# Minibinder design against TfoX

The starting design was a 75-residue minibinder with three helices, each in contact with the bacterial DNA transformation protein TfoX. All structures and effects of sequence changes described here were computed predictions, not measurements.

Target sequence: MIKGSMDMNEQQFFDYVTKFGAYQKRSMFGGIGLFQHDAMYVLVSEDRIFVRGGEELDPELLALGCEKYRHVKKQTTATVNYYDITELYEQHHPELDSIIERSIQFSVNQREFQRSAASRRLRDLPNMQLTLERMVKKAGIDDVETFMSLGAPEVFNKVRQAYGSDVDVKLLWKFAGAIEGIHWKLLQEPRKRQLLESCQQR

Starting design: MKLEFNFSPREPQELLDSFRALHGLTPNQERVSWNFLDMVISKKHGEESDVSLSDFNPEELEFMEKLSKFFEAFE

Folding the sequences together gives this model.
Amino acid sequence: MIKGSMDMNEQQFFDYVTKFGAYQKRSMFGGIGLFQHDAMYVLVSEDRIFVRGGEELDPELLALGCEKYRHVKKQTTATVNYYDITELYEQHHPELDSIIERSIQFSVNQREFQRSAASRRLRDLPNMQLTLERMVKKAGIDDVETFMSLGAPEVFNKVRQAYGSDVDVKLLWKFAGAIEGIHWKLLQEPRKRQLLESCQQR
Amino acid sequence: MKLEFNFSPREPQELLDSFRALHGLTPNQERVSWNFLDMVISKKHGEESDVSLSDFNPEELEFMEKLSKFFEAFE
């Protein structure tokens, strides 16, 4: 079969996985990721289909002849715990449904554990370090849940109340990025203006 | 440990997002990954990072090396 027909197989695969529940496609570096509940379980890259492994799935996938994803560039190789299931899909392998369902369950459970507020500290957020955690706590904000609910402008205003009005505006960017999941230097100028306006509005 | 890469300004963040989606990180690994990103972005801007490699224990440094190799493979 010529490589070009794999594009039609891709759409068929996307239709096939719908039976495991609604999902979202997101552009990944070099491919398309399929997500449920913010957990990725499939990578489609260069006309190949990869499923996320896990504990018991790893030896099963290896026994079925599935190779781990490898990205080789220059002298460096990157590997991740994803296995090429393209042939299993094309062959309609009887175990494939079970493999995908278990991959989804493992991925969703792991992601939900990682996102638990009880398992996260302020210093674990983007742009935050021990120093900023101490500063935010001194301002009366003791945990991630409170930090997130207040929002960056209010947190910044509370820090200014605790430390003085000459506190560096970079902290506002750092707090906003922590909430938005982005490095503070990548915030765009319109967003920075919005944040400043919000600080003035109380 | 390699911290200087030839990426466009947004690519380091995007690559880190992909790494997290692909690997699943503990809370401490997530913290370390953000500090690694800060060092990479700061280096690209010719600025001092908010953190130093000396702030991390050997296990955390080993994890940063894994991040560094991942970034290098996609450079």
């Amino acid at each position: 079969m010529i490589k070009g027909s794999m594009d039609m197989n891709e759409q068929q695969f996307f239709d096939y996985v719908t039976k495991f529940g609604a999902y979202q496609k997101r552009s990944m570096f070099g491919g398309i990721g399929l997500f449920q509940h913010d957990a990725m379980y499939v990578l489609v890259s260069e006309d190949r289909i990869f499923v996320r492994g896990g504990e018991e799935l790893d030896p099963e996938l290896l026994a079925l002849g599935c190779e781990k994803y490898r990205h080789v560039k220059k002298q460096t190789t990157a590997t991740v715990n994803y296995y090429d299931i393209t042939e299993l899909y094309e062959q309609h392998h009887p175990e494939l449904d079970s493999i995908i369902e278990r991959s989804i369950q493992f991925s969703v459970n792991q992601r939900e554990f990682q996102r638990s507020a009880a398992s996260r500290r302020l210093r674990d957020l983007p742009n935050m370090q021990l120093t900023l955690e101490r500063m935010v706590k001194k301002a009366g904000i003791d945990d991630v849940e409170t930090f997130m609910s207040l929002g960056a402008p209010e947190v910044f205003n509370k820090v200014r109340q605790a430390y003085g009005s000459d506190v560096d505006v970079k902290l506002l960017w750092k707090f906003a990025g922590a909430i938005e999941g982005i490095h503070w230097k990548l915030l765009q100028e319109p967003r920075k203006r919005q944040l400043l306006e919000s600080c003035q509005q109380r | 440990m390699k911290l200087e890469f030839n990426f466009s300004p947004r690519e380091p963040q995007e690559l880190l997002d992909s790494f997290r989606a692909l690997h699943g990180l503990t809370p401490n690994q997530e913290r370390v990954s953000w500090n690694f990103l800060d060092m990479v972005i700061s280096k690209k801007h010719g600025e001092e990072s908010d953190v130093s490699l000396s702030d991390f224990n050997p296990e955390e440094l080993e994890f940063m090396e894994k991040l560094s190799k991942f970034f290098e493979a996609f450079e």

Residues belong to the binder unless marked as TfoX or target residues. Helix 1 lay across a hydrophobic patch formed by TfoX Phe29, Phe35, Met40, Val80 and Tyr82. Helix 2 ran past target residues Ser119 to Pro126 and Gly181 to Lys185. In the following loop, Glu47 and Asp50 formed salt bridges with TfoX Lys185 and Lys174, while helix 3 rested near TfoX His71, Thr76 and Ala78.

## Helix 2 and the surrounding contacts

The first variant combined p.Leu37Arg and p.Phe74Leu. Leu37 had rested on TfoX His183, and Phe74, in helix 3, on TfoX Phe29 and His71. Predicted affinity fell sharply, and the starting design remained the current lead. The variant could not be placed reliably on the target. Charging a nonpolar contact or removing an aromatic ring could each have been responsible.

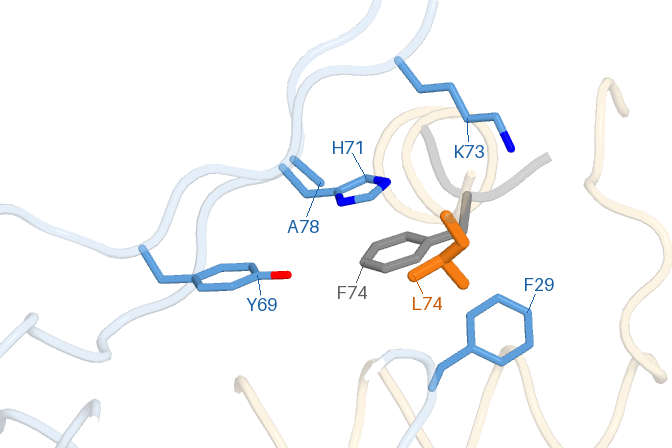
The p.Phe74Leu change is overlaid on the earlier pose near TfoX Phe29 and His71, with the old side chain gray, the new one orange and target residues blue. Only one of the repeated predictions is pictured each time, with dashes for its possible hydrogen bonds; the text follows the consensus of the predictions, so the two can differ.

Next, p.Gly24Thr altered a loop glycine that grazed TfoX Arg52, Gln110 and Gln114, while p.Leu37Asn replaced the leucine on TfoX His183. The pair was predicted to destabilize the complex severely and was dropped. Again no dependable pose emerged. Both polar replacements of Leu37 fit a preference for a nonpolar residue there, though neither was tested alone.

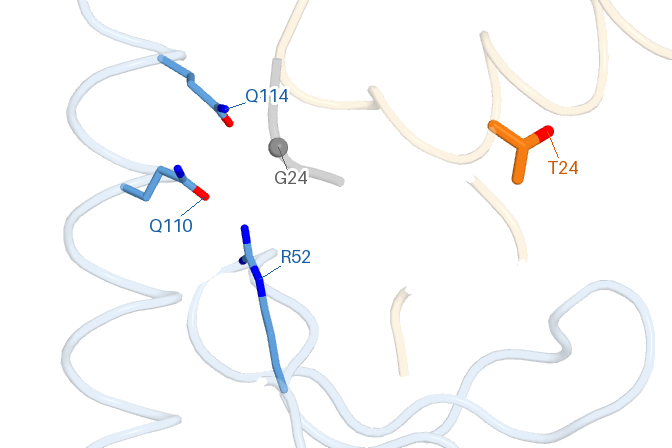
The p.Gly24Thr change is overlaid on the earlier pose beside TfoX Arg52, Gln110 and Gln114.

The changes p.Ser18Phe and p.Trp34Ile replaced a helix 1 serine hydrogen-bonded to the backbone of TfoX Phe29 and a helix 2 tryptophan lying against TfoX Pro126, Gly181 and Ile182. Predicted affinity fell steeply, so neither was kept. Phe18 touched TfoX Met28, Phe29 and Leu43 but lacked the hydrogen bond, and Ile34 met TfoX Pro126 and His183. The new packing probably could not make up for the lost hydroxyl, the lost ring, or both.

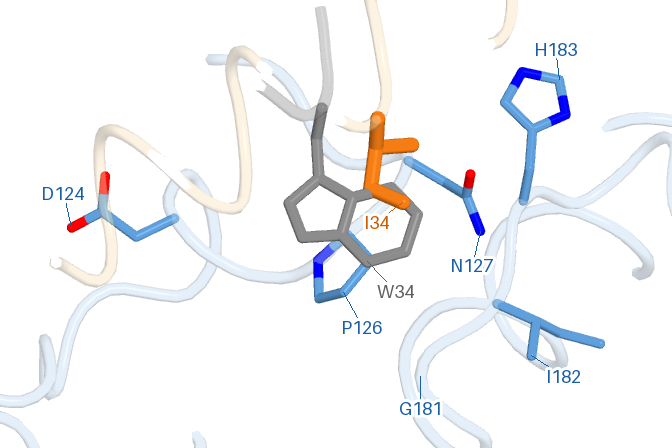
The p.Trp34Ile change is shown with TfoX Pro126, Gly181, Ile182 and His183.

Two prolines were exchanged in p.Pro9Val and p.Pro27Tyr. Pro9 had only brushed TfoX Leu186, and Pro27 had sat against TfoX Ser119. Predicted affinity rose, and this variant became the current lead. Tyr27 reached TfoX Ser119, Arg120 and Asp124, and neighboring Asn28 gained a hydrogen bond to TfoX Arg121. Val9 made no lasting contact, so the tyrosine's broader surface is a plausible explanation, although removing either proline may also have helped its helix.

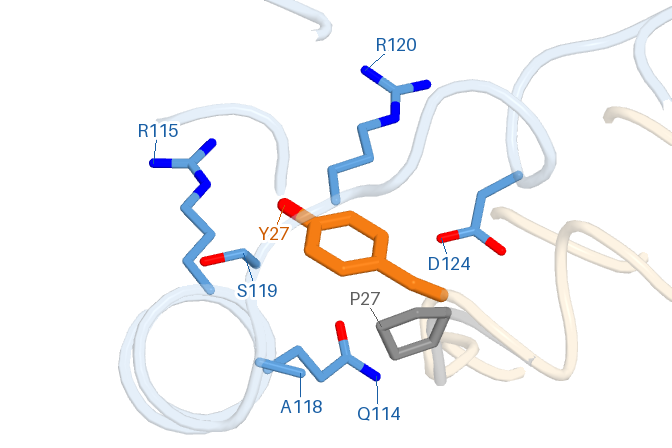
The p.Pro27Tyr change is shown with TfoX Ser119, Arg120 and Asp124.

On that background, p.Glu30Leu and p.Asp38Asn removed two negative charges from helix 2. Glu30 had lightly touched TfoX Arg120 and Asp124, and Asp38 had hydrogen-bonded to TfoX His183. A large fall in predicted affinity left the current lead in place. No trustworthy pose was available to explain it, but acidic side chains may suit this arginine-rich side of the target.

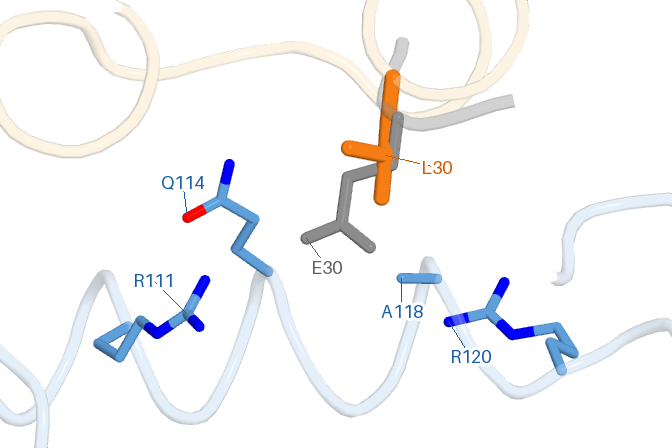
The p.Glu30Leu change is shown with TfoX Arg111, Gln114 and Arg120.

Another variant joined p.Tyr27Gln, at the tyrosine on TfoX Ser119, Arg120 and Asp124, with p.Asp38Tyr, at the aspartate bonded to TfoX His183. It was predicted to destabilize the complex greatly and was discarded. Its placement was uncertain, as with the other replacement of Asp38. That hints at a need for the carboxylate, though losing the Tyr27 ring may also have mattered.

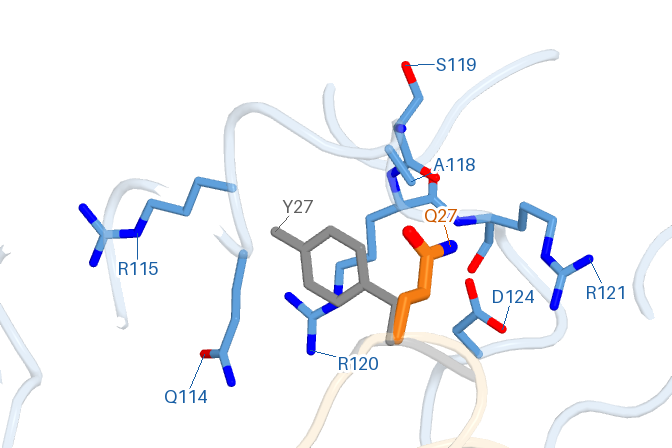
The p.Tyr27Gln change is overlaid on the earlier pose near TfoX Ser119, Arg120 and Asp124.

## Along the faces of helices 1 and 2

The pair p.Leu15Phe and p.Ser42Ala altered a helix 1 leucine touching TfoX Phe29 and a helix 2 serine hydrogen-bonded to TfoX Lys185. Predicted affinity fell, and the current lead stood. Phe15 still met TfoX Phe29, whereas Ala42 had no persistent partner. The larger ring apparently added too little to offset the missing hydrogen bond.

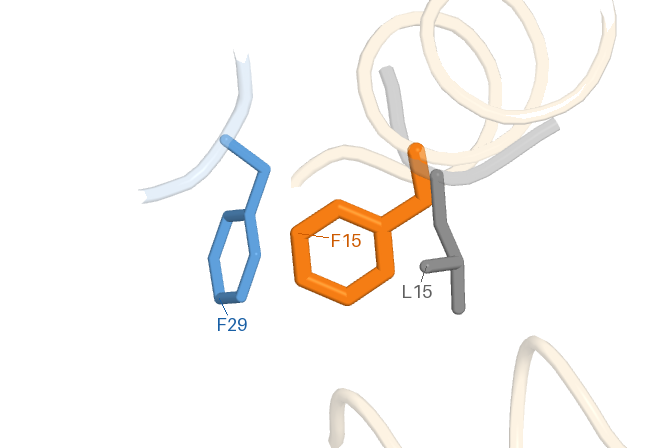
The p.Leu15Phe change is shown beside TfoX Phe29.

In helix 2, p.Trp34Phe came with p.Asn35Ala. Trp34 had covered TfoX Pro126, Gly181 and Ile182, while Asn35 had scarcely reached TfoX Gln129. Predicted affinity was essentially unchanged, and the pair was not carried forward. Phe34 settled against TfoX Asp124, Leu125 and Pro126, and Ala35 stayed peripheral. A smaller aromatic ring thus seemed adequate at position 34.

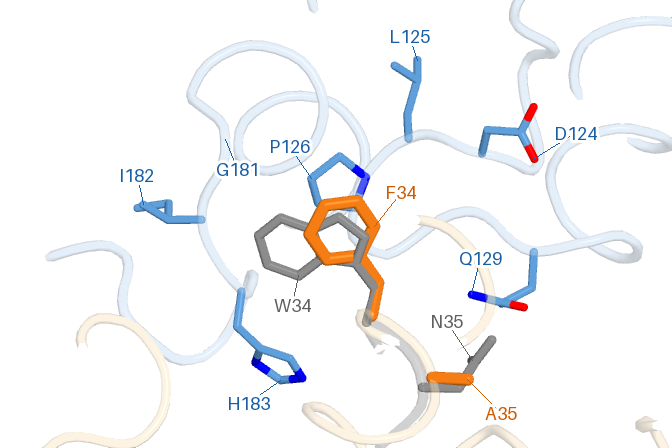
The p.Trp34Phe and p.Asn35Ala changes are shown with TfoX Asp124, Leu125, Pro126 and Gln129.

The next changes were p.Glu14Arg, at a residue just touching TfoX Phe29, and p.Arg31Lys, at one lying against TfoX Arg123 and Asp124 near the like-charged TfoX Arg121. Together they were predicted to destabilize the complex and were set aside. Arg14 leaned on TfoX Phe29, and Lys31 formed a salt bridge with TfoX Asp124 but remained close to TfoX Arg121. Asn28 lost its hydrogen bond to that arginine, which may have helped outweigh the gains.

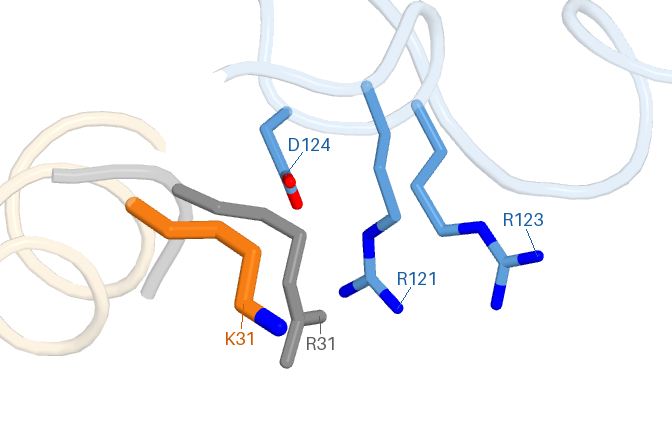
The p.Arg31Lys change is shown with TfoX Arg121, Arg123 and Asp124.

## Helix 1 and the hydrophobic patch

At the end of helix 1, p.Leu22Glu and p.His23Tyr replaced residues that both touched TfoX Val80, with Leu22 also meeting TfoX Tyr82. Predicted affinity fell far below that of the current lead, which was retained. The binder shifted, leaving Glu22 only grazing TfoX Met40 and Tyr23 without a stable contact. The cost of burying a carboxylate among nonpolar side chains was a likely contributor.

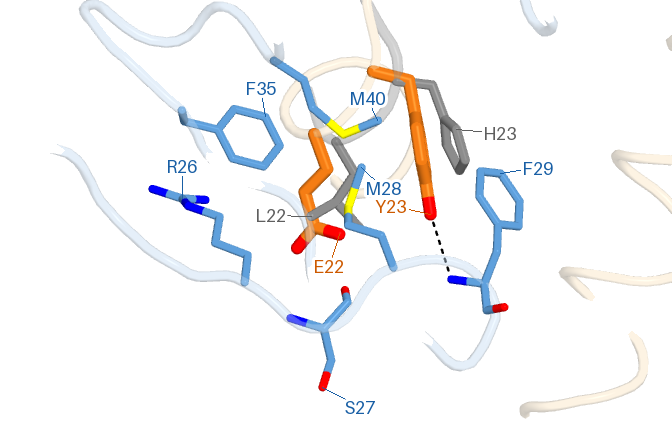
The p.Leu22Glu and p.His23Tyr changes are shown near TfoX Met28, Phe35 and Met40, with the old binder overlaid on the new pose.

With p.Ala21Glu and p.Asn35Ser, the affected residues were an alanine against TfoX Met28 and Phe35 and the asparagine at the edge of TfoX Gln129. This variant was predicted to destabilize the complex and was not kept. Glu21 hydrogen-bonded to TfoX Tyr82, but the binder moved and Leu22 lost contact with that tyrosine. Ser35 had no consistent partner. A new polar bond seemed a poor trade for nonpolar packing here.

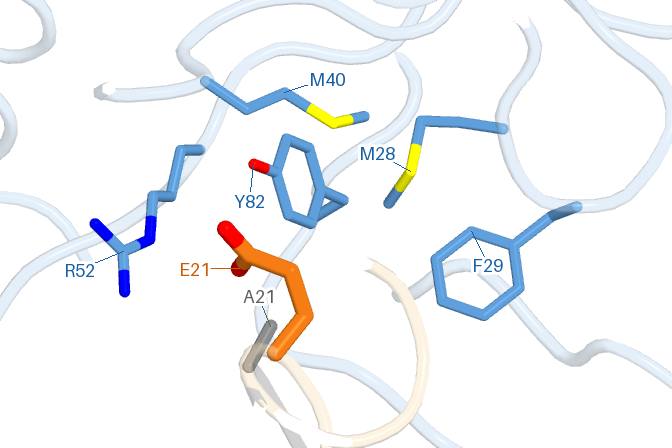
The p.Ala21Glu change is shown near TfoX Met28, Arg52 and Tyr82, with the old binder overlaid on the new pose.

The combination of p.Ser18Thr and p.Leu22Phe altered the serine bonded to the TfoX Phe29 backbone and the leucine on TfoX Val80 and Tyr82. It was predicted to stabilize the complex and became the current lead. Thr18 kept the hydrogen bond, unlike Phe18 earlier, and added contact with TfoX Met28. Phe22 retained the leucine's partners and extended to TfoX Met40, Leu43 and Tyr69. Both plausibly filled the patch more completely, but their contributions were not separated.

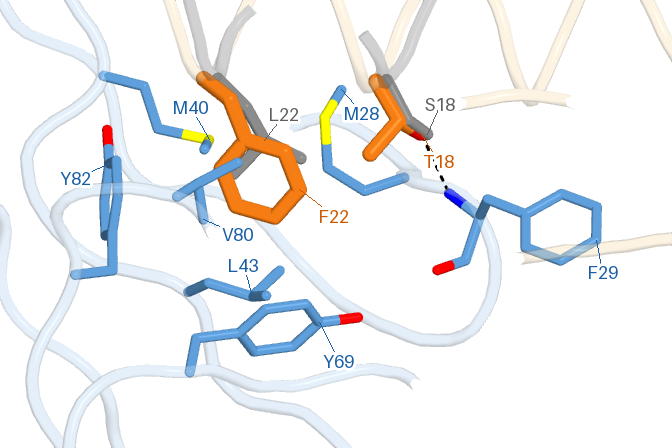
The p.Leu22Phe and p.Ser18Thr changes are shown with TfoX Met28, Phe29, Met40, Leu43, Tyr69, Val80 and Tyr82.

Then p.Pro12Leu replaced a helix 1 proline with no regular target partner, and p.Thr26Ser shortened a loop residue resting on TfoX Gln114. Predicted affinity rose, and both changes joined the current lead. Their own contacts did not explain this: Leu12 stayed off the target and Ser26 only skimmed TfoX Gln114. However, Val9 and Arg10 now met TfoX Leu186, and Glu11 met TfoX Phe29, so removing the proline may have let the start of the helix sit closer.

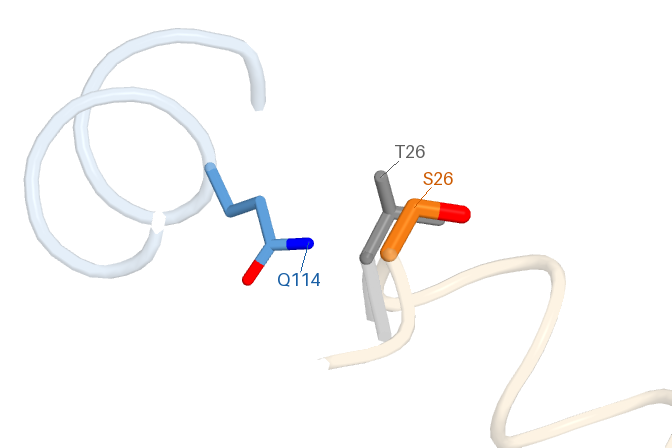
The p.Thr26Ser change is shown beside TfoX Gln114.

The change p.Val9Pro restored proline where valine touched TfoX Leu186, and p.Phe22Ala removed the ring spanning TfoX Met40, Leu43, Tyr69, Val80 and Tyr82. Predicted affinity fell, so Val9 and Phe22 stayed. Ala22 reached only TfoX Val80, and Pro9 hardly met TfoX Leu186. Reduced nonpolar contact at either site could account for the fall.

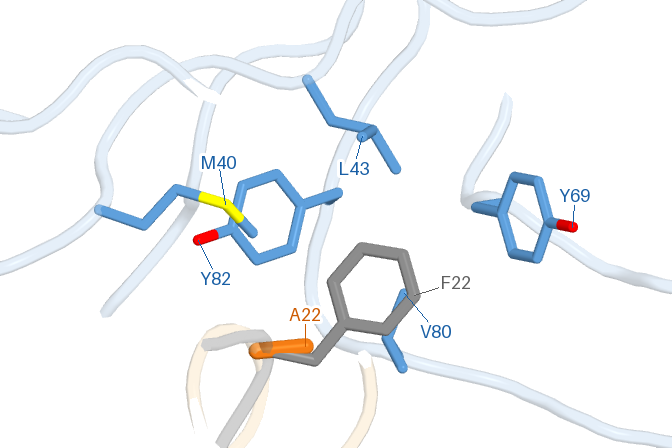
The p.Phe22Ala change is shown with TfoX Met40, Leu43, Tyr69, Val80 and Tyr82.

The pair p.Ala21Leu and p.Ile41Leu enlarged the alanine against TfoX Met28, Phe35 and Met40 and reshaped a helix 2 residue on TfoX His183 and Lys185. It was predicted to destabilize the complex strongly and was dropped. Leu21 lacked the contact with TfoX Met40, Leu41 lacked that with TfoX Lys185, and Phe22 lost TfoX Tyr69. Together with the glutamate variant, this suggests limited room at position 21, though these modest losses do not fully explain so large an effect.

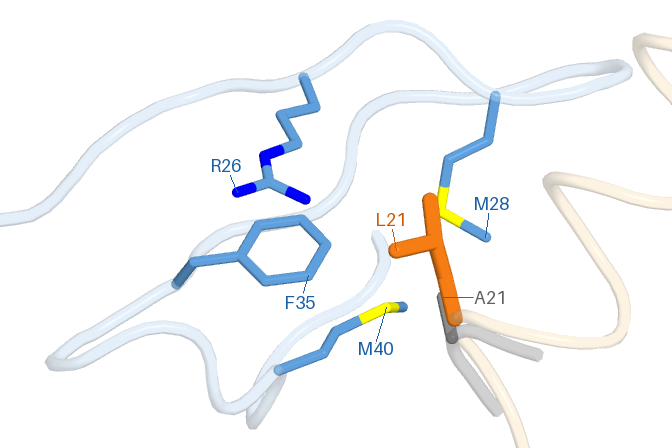
The p.Ala21Leu change is shown with TfoX Met28, Phe35 and Met40.

## The whole interface

The best design carried p.Pro9Val, p.Pro12Leu, p.Ser18Thr, p.Leu22Phe, p.Thr26Ser and p.Pro27Tyr. Its predicted affinity was far above that of the starting design, and its interface was modelled with confidence.

Final design: MKLEFNFSVRELQELLDTFRAFHGLSYNQERVSWNFLDMVISKKHGEESDVSLSDFNPEELEFMEKLSKFFEAFE

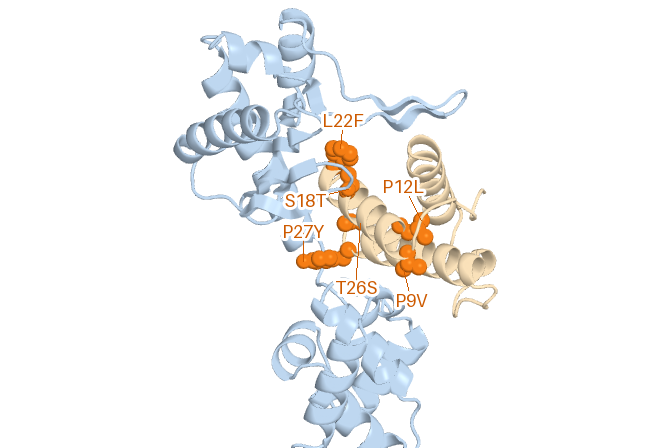
The final complex is shown with TfoX pale blue, the binder pale orange and side chains that differ from the start as orange spheres.

Because changes came in pairs, preferences at single positions remain inferences. On the hydrophobic patch of TfoX, the predictions favored a small hydroxyl-bearing residue at binder position 18, alanine at 21 and a large nonpolar ring at 22. Along helix 2, they favored tyrosine at 27, an aromatic residue at 34, leucine at 37, aspartate at 38 facing TfoX His183, and isoleucine at 41. The best design also kept Phe74 against TfoX Phe29 and His71, along with the untested salt bridges of Glu47 and Asp50.

The predictions disfavored variants with glutamate at 21 or 22, bulky residues at 18 or 21, polar residues at 37, or any tested replacement of Asp38. They also favored leaving proline out of helical positions 9, 12 and 27.